# Editing a nanobody against an AbiEii/AbiGii toxin family protein

The target is a nucleotidyl transferase of the AbiEii/AbiGii toxin family from Acetobacter pasteurianus.

Target sequence: MGADTTLTPEEQYHVEIMTAIVRGLKDTPYVLKGGTALLLGYGLDRFSEDLDFDAEKPLNLEAKIRACIPDGTEILTIRNPKQTETVSRYVVQFTDGRHVRSLKIETSMRTPCPAEQINIINGMQISSVSRIIDGNGRTHSHS

Starting nanobody, numbered sequentially like the target: QVQLQESGGGLVQAGGSLRLSCAASGNIDDDDIEGWYRQAPGKEREFVAAIPDDGVTKYADSVKGRFTISRDNAKNTVYLQMNSLKPEDTAVYYCASDNNKYWGQGTQVTVSS

The two are predicted to dock like this:
């Protein structure tokens, strides 16, 4: 779909979970940006393992994440190690019994995505390519 | 950038115990999850145990109640205490970190009947 053809089965599993979470946030102010936006929305062929969002205000992501995780996945923990007025970070650790993964979710409330730069792609709210790459919304490192 | 080194494997009779260690060095991410996997000859590598960054552990059904994973953050070391060992636990045991980006070389565990 938007997945890289060089993805391992473990990476494909990680992408499936990220996709489920982004879809579960479609009717919220959260708009995906960064490398994973390029991967999931625009066909980038390099694996990206973090979710980065712009949003107007923080939500209780723990409840949203638990609501959208597909059957066959067990959440081991959800932590919220960073929460300021402008930045939120969650760490989600999960497993399907064969793979154990850690997902970082960062949200910036500094500059919400303007409506004209939000694309809906496969049920996901994703920032336009120009905004992702623009100096104003510089892509954060995702290793 | 992360190096993992397993130790503690060996030959043990059924019903015995071993303690495996996985020492980590390099640029370690505190939000990472560490895990143990094993691979028997001719079989696919399988999950054994994981310890998330908050310490809540997960085990494969085949090892629950017999194996215990733990972490010593001061030593950057993860342990697997294996009790009541069975011949079917015979495998090379690997530790992994950072979304299985890094693996150790493995340590052989052989359980004789």

All structures and binding outcomes here are computer predictions, not measurements.

## Asp53 to Glu, Val56 to Leu, Asn99 to Arg

Problem: In the starting design, our first reference, CDR2's Asp53 pairs with target Arg79 and Val56 grazes target Leu76. CDR3's Asn99 hydrogen-bonds to target Glu49, Arg101 and Ser102. What if all three grow?

Solution: The modelled interface deteriorates sharply, leaving no reliable pose. Arginine may be too long for Asn99's bonds, though no edit is isolated.

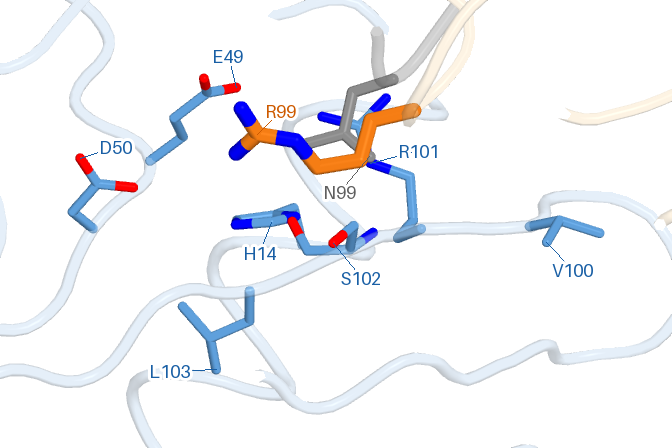
Asn99 to Arg near target Glu49, Arg101 and Ser102, with the old side chain gray, the new one orange and target residues blue. Each close-up shows one of several predicted models, with close polar atoms joined by dashes; a bond that most other predictions lack is treated as absent in the text.

## Ala50 to Ile, Pro52 to Gly, Asn99 to Gln

Problem: In CDR2, Ala50 touches target Val100 and Pro52 touches target Leu76. How does changing both work alongside a longer amide at 99?

Solution: The modelled interface deteriorates severely, and placement is uncertain. Crowding, a looser loop or disrupted hydrogen bonds could each contribute.

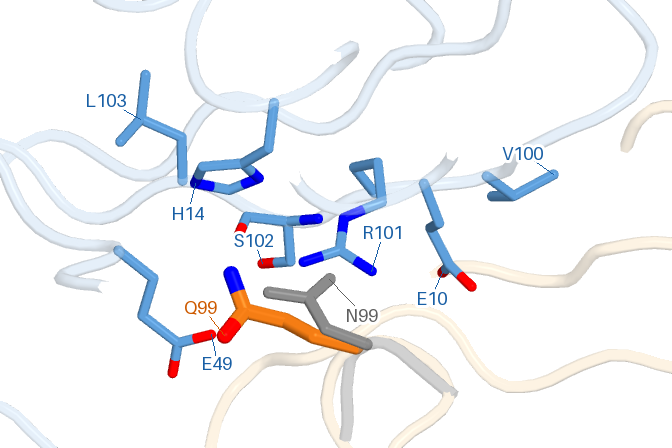
Asn99 to Gln near target Glu49, Arg101 and Ser102.

## Glu34 to Val, Lys58 to Ser, Asn100 to Gly

Problem: CDR1's Glu34 has no steady contact, CDR2's Lys58 forms a salt bridge with target Glu74, and CDR3's Asn100 hydrogen-bonds to target Glu10. Are these side chains needed?

Solution: The modelled interface holds about level, and the reference stays. Ser58 still touches target Leu76, but Pro52 no longer does. Both polar links disappear, so they seem dispensable, unless the edits offset one another.

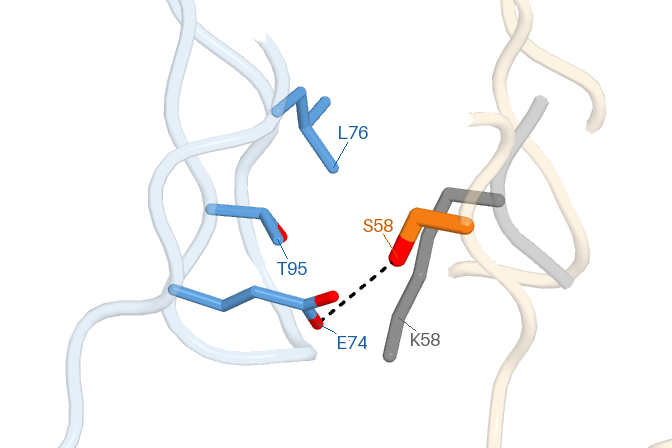
Lys58 to Ser beside target Glu74, Leu76 and Thr95.

## Pro52 to Leu

Problem: Pro52 rests against target Leu76 alone. What does leucine do there?

Solution: The modelled interface improves, and this variant becomes the reference. Leu52 reaches target Leu76, Thr77 and Gln93, while binder Ile33 gains contact with target Arg101. The larger hydrophobic side chain probably covers these strands more fully.

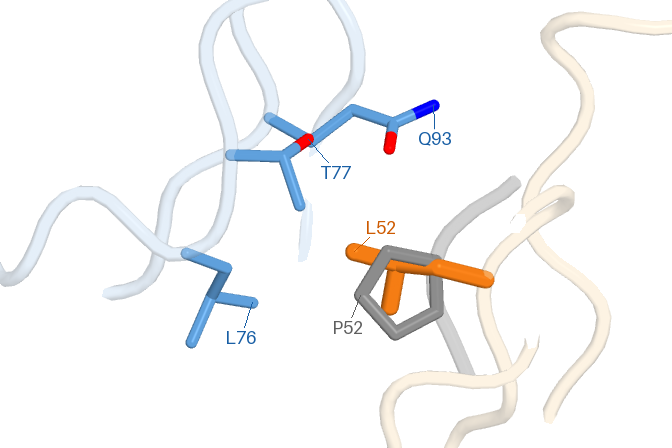
Pro52 to Leu with target Leu76, Thr77 and Gln93.

## Ile33 to Glu

Problem: CDR1's Ile33 lies against target Gln93, Val100, Arg101 and Ser102. Can an acid take its place?

Solution: A large deterioration of the modelled interface follows. The nanobody docks differently, with Glu33 pairing with target Arg79. The original patch probably disfavors a buried charge.

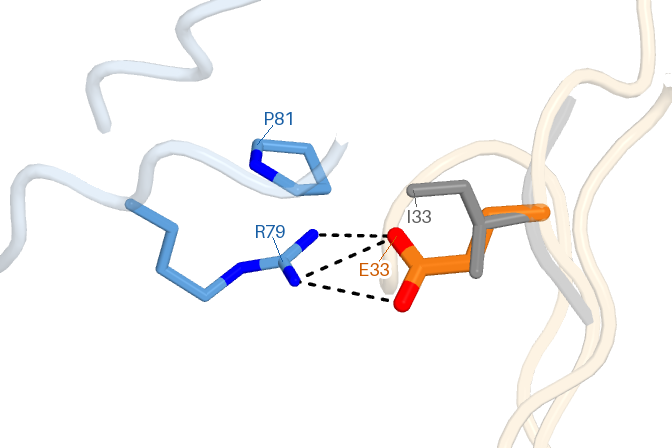
Ile33 to Glu with target Arg79 and Pro81.

## Ile33 to Asp

Problem: How does a shorter acid fare in Ile33's place against target Val100?

Solution: The modelled interface deteriorates drastically, with no dependable pose. Since both acids fare poorly, the likely cause is trading nonpolar packing for charge.

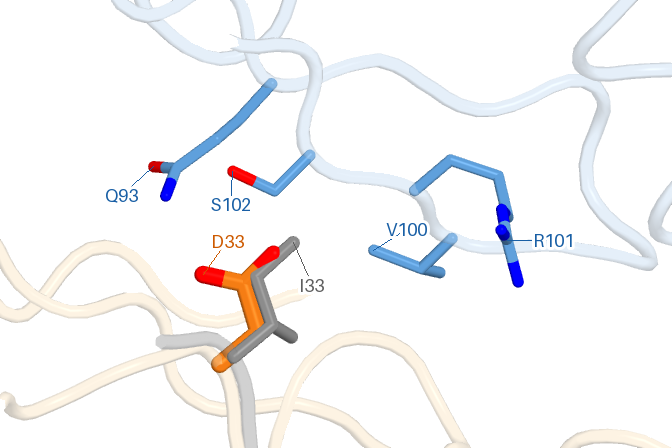
Ile33 to Asp near target Gln93, Val100, Arg101 and Ser102.

## Asp31 to Ser

Problem: CDR1's Asp31 touches target Val91 and makes a backbone hydrogen bond to target Gln93. Will serine do the same?

Solution: The modelled interface deteriorates. Ser31 has no steady contact, although binder Glu44 gains a salt bridge to target Arg98. Aspartate may help hold the loop against the strand.

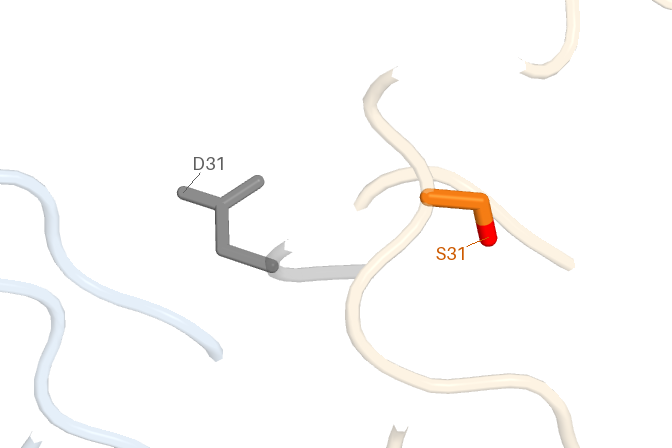
Asp31 to Ser, with no target residue close enough to be drawn.

## Asn100 to Lys

Problem: Asn100 hydrogen-bonds to Glu10 on a target helix. What happens with a positive charge here?

Solution: Despite the apparent charge match, the modelled interface deteriorates greatly and no convincing pose emerges. Glycine was tolerated in an earlier combination, so lysine's length or charge, near target Arg101, is a likelier cause than the lost bond.

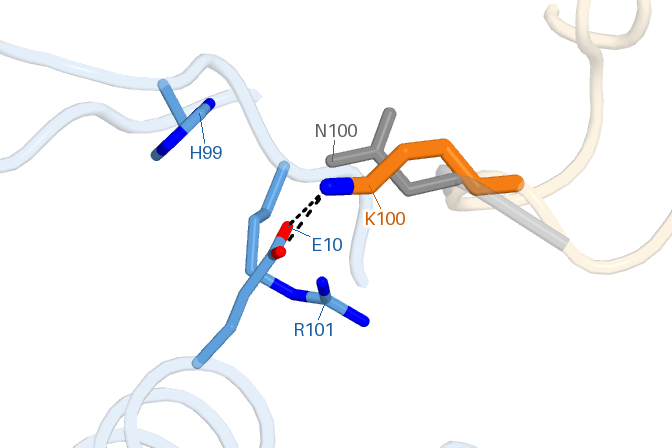
Asn100 to Lys near target Glu10, His99 and Arg101.

## Asp31 to Gly, Asp53 to Asn, Asn99 to Gly

Problem: Asp31 touches target Val91, Asp53 pairs with target Arg79, and Asn99 bonds to target Glu49 and Ser102. What follows from two glycines and a neutral amide?

Solution: The modelled interface deteriorates steeply, without a trustworthy pose. Contacts in all three loops are at stake, so the blame cannot be divided.

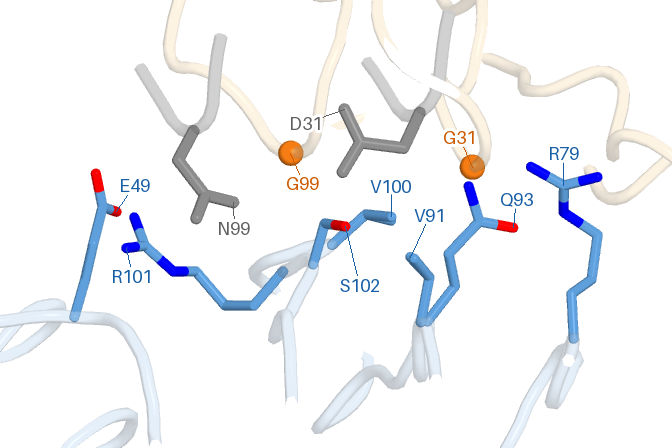
Asn99 to Gly and Asp31 to Gly near target Glu49, Val91, Gln93 and Ser102.

## Ile33 to Asp, Leu52 to Arg, Lys58 to Leu

Problem: Ile33 and Leu52 cover the target's strands around Gln93, while Lys58 pairs with target Glu74. What if the first two become charged and the third nonpolar?

Solution: The modelled interface deteriorates heavily, and docking is unresolved. Asp33 does this alone, so the variant says little about the other edits.

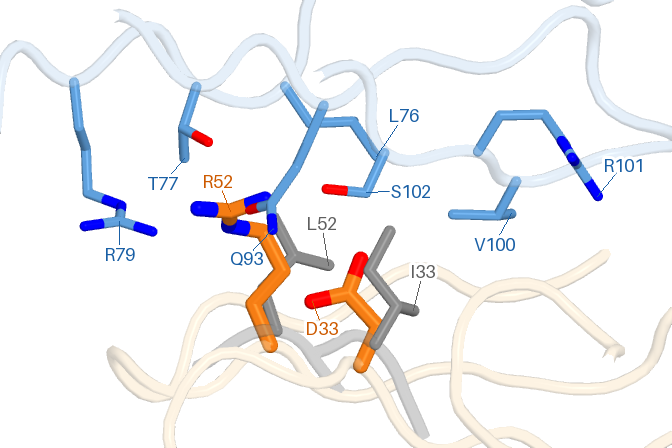
Leu52 to Arg and Ile33 to Asp near target Leu76, Gln93 and Val100.

## Ile33 to Leu

Problem: Can an isomer reproduce Ile33's packing against target Gln93, Val100, Arg101 and Ser102?

Solution: The modelled interface deteriorates. Leu33 keeps only Val100 and Arg101. Binder Asp31 loses target Val91 and Gln93, and binder Leu52 loses target Thr77. Isoleucine's branching close to the backbone may seat its neighbors too.

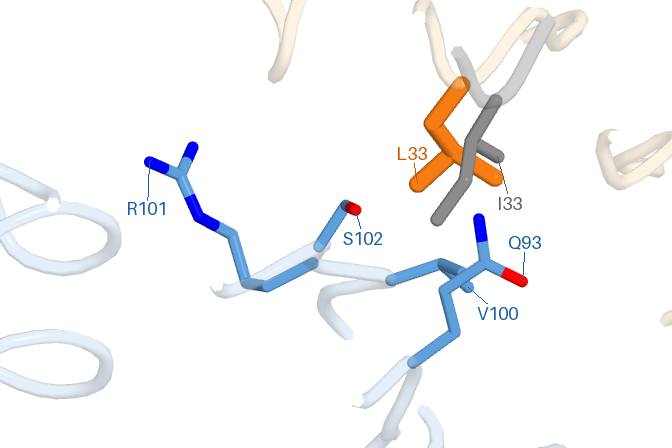
Ile33 to Leu with target Gln93, Val100, Arg101 and Ser102.

## Asn99 to Gln

Problem: Asn99 bonds to target Glu49 and the backbone of target Ser102. What does one extra methylene do by itself?

Solution: It makes the modelled interface deteriorate dramatically, with no settled pose. The amide remains, suggesting that these bonds need asparagine's exact reach.

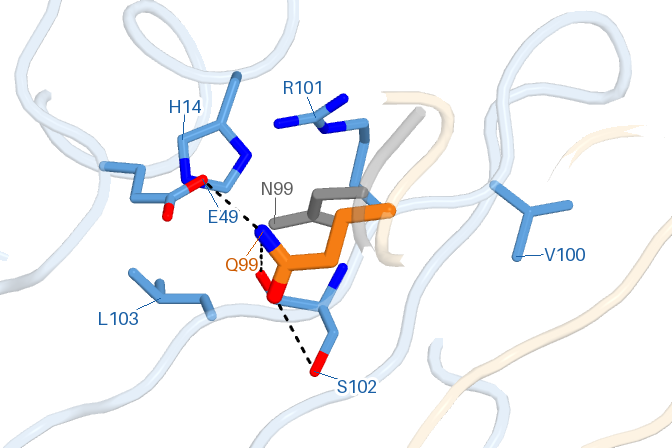
Asn99 to Gln near target His14, Glu49 and Ser102.

## Ile33 to Phe

Problem: Ile33 sits on the patch around target Val100. How does an aromatic ring compare?

Solution: The modelled interface deteriorates, though less than with the acids. Phe33 touches only target Val100 and Ser102. Binder Asp31 loses its bond to target Gln93, while binder Glu44 pairs with target Arg98. Shape again appears to matter alongside hydrophobicity.

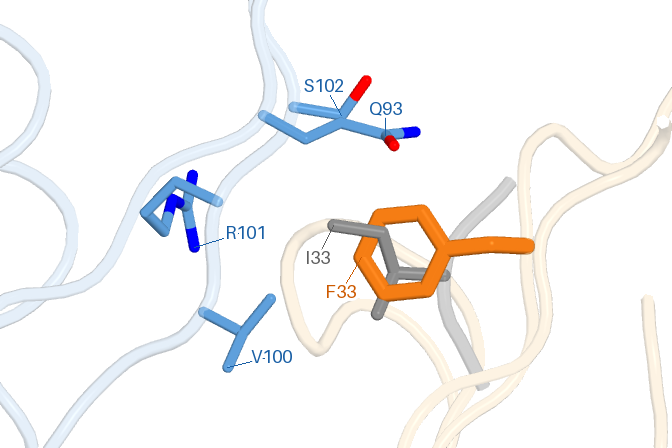
Ile33 to Phe with target Gln93, Val100, Arg101 and Ser102.

## Asn99 to Asp

Problem: Asn99 hydrogen-bonds to target Glu49 and Ser102. Can an acid of similar size substitute?

Solution: The modelled interface deteriorates profoundly, and no pose is credible. Aspartate lacks the amide's hydrogen-bond donor and would probably repel Glu49.

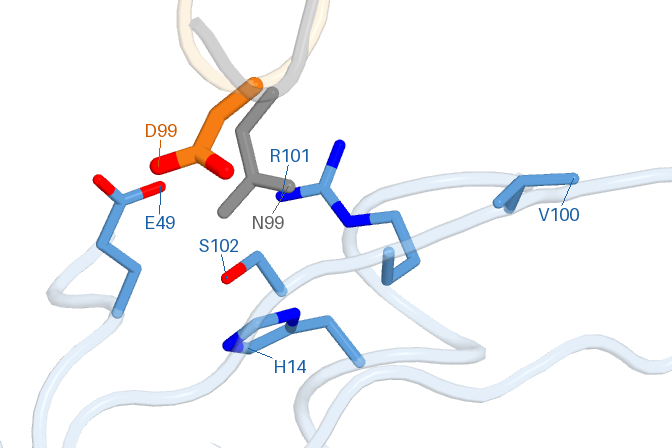
Asn99 to Asp near target Glu49, Arg101 and Ser102.

## Asp30 to Ile, Ile33 to Phe, Lys58 to Arg

Problem: CDR1's Asp30 brushes target Arg79, Ile33 covers target Val100, and Lys58 pairs with target Glu74. What do bulkier replacements bring?

Solution: A major deterioration of the modelled interface leaves the pose uncertain. Phe33 alone costs less, so the other edits probably add to the harm.

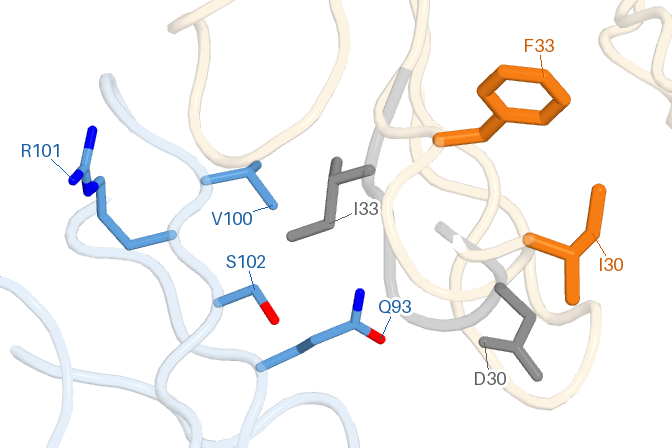
Ile33 to Phe and Asp30 to Ile, with target Gln93, Val100, Arg101 and Ser102.

## Asp53 to Ser

Problem: Asp53 forms a salt bridge with target Arg79. What does a small hydroxyl do instead?

Solution: The modelled interface improves, making this variant the reference. Ser53 hydrogen-bonds to Arg79, binder Asp54 bonds to target Thr77, and binder Lys58 touches target Leu76. The smaller, neutral residue may let CDR2 settle closer.

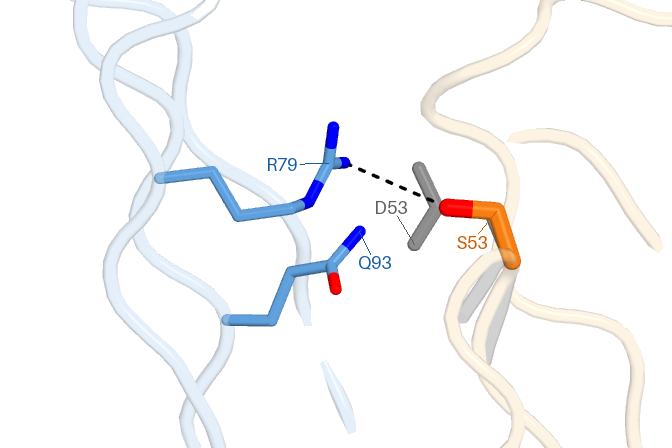
Asp53 to Ser with target Arg79 and Gln93.

## Asp30 to Glu, Glu34 to Val, Lys58 to Ser

Problem: Asp30 skims target Arg79, Glu34 has no steady partner, and Lys58 contacts target Glu74, Leu76 and Thr95. How do these edits combine?

Solution: The modelled interface improves, and the reference takes all three. Glu30 makes a backbone hydrogen bond to Arg79, Val34 has no steady contact, and Ser58 keeps only Leu76. Binder Asp54 loses its bond to target Thr77. The new bond may help, but no edit can be credited individually.

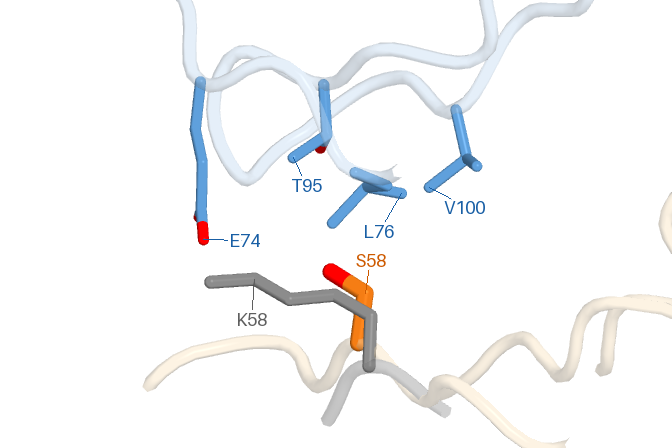
Lys58 to Ser with target Glu74, Leu76, Thr95 and Val100.

## Ser58 to Thr, Asn99 to Ser, Asn100 to Gly

Problem: Ser58 touches target Leu76, Asn99 bonds to target Glu49, Arg101 and Ser102, and Asn100 bonds to target Glu10. What if the first grows and the others shrink?

Solution: The modelled interface deteriorates substantially. Thr58 keeps Leu76, but Ser99 only grazes Arg101 and Gly100 has no steady contact. Given the earlier variants, losing Asn99's bonds is the likeliest cause.

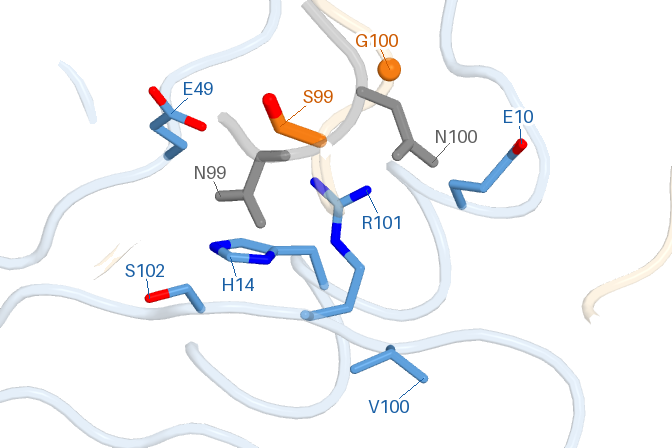
Asn99 to Ser and Asn100 to Gly near target Glu10, Glu49, Arg101 and Ser102.

## The final design

The best design carries Asp30 to Glu, Glu34 to Val, Pro52 to Leu, Asp53 to Ser and Lys58 to Ser. Its modelled interface is confidently placed and greatly improved over the start.

Final sequence: QVQLQESGGGLVQAGGSLRLSCAASGNIDEDDIVGWYRQAPGKEREFVAAILSDGVTSYADSVKGRFTISRDNAKNTVYLQMNSLKPEDTAVYYCASDNNKYWGQGTQVTVSS

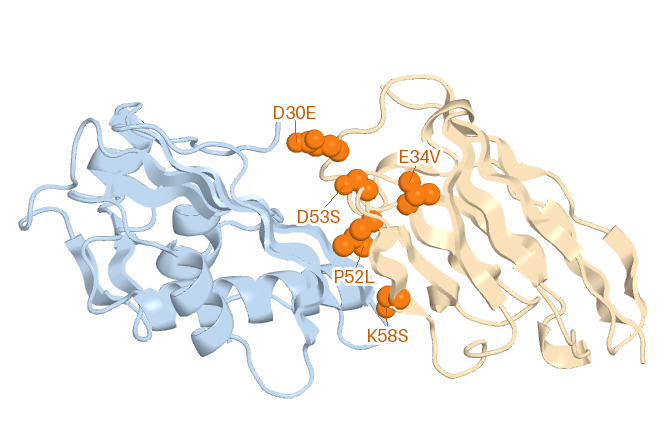
The final complex, with the target pale blue, the binder pale orange and the changed side chains as orange spheres.

## What this target wants

The predictions favor nonpolar packing across the target's strands. Binder Ile33 covers target Gln93 and Val100, binder Phe47 and Ala50 also meet Val100, and binder Leu52 spans target Leu76, Thr77 and Gln93. Position 33 prefers isoleucine to leucine or phenylalanine, and especially to acids.

They also favor keeping binder Asn99, whose short, neutral amide suits target Glu49 and Ser102; every variant replacing it fares far worse. Binder Asp31 is worth retaining beside target Val91 and Gln93, and it ends up paired with target Arg79.

Serine is preferred to aspartate at binder position 53 and is acceptable at 58, so the original salt bridges there appear expendable. Lysine at binder position 100 is best avoided, even with an acidic target residue nearby.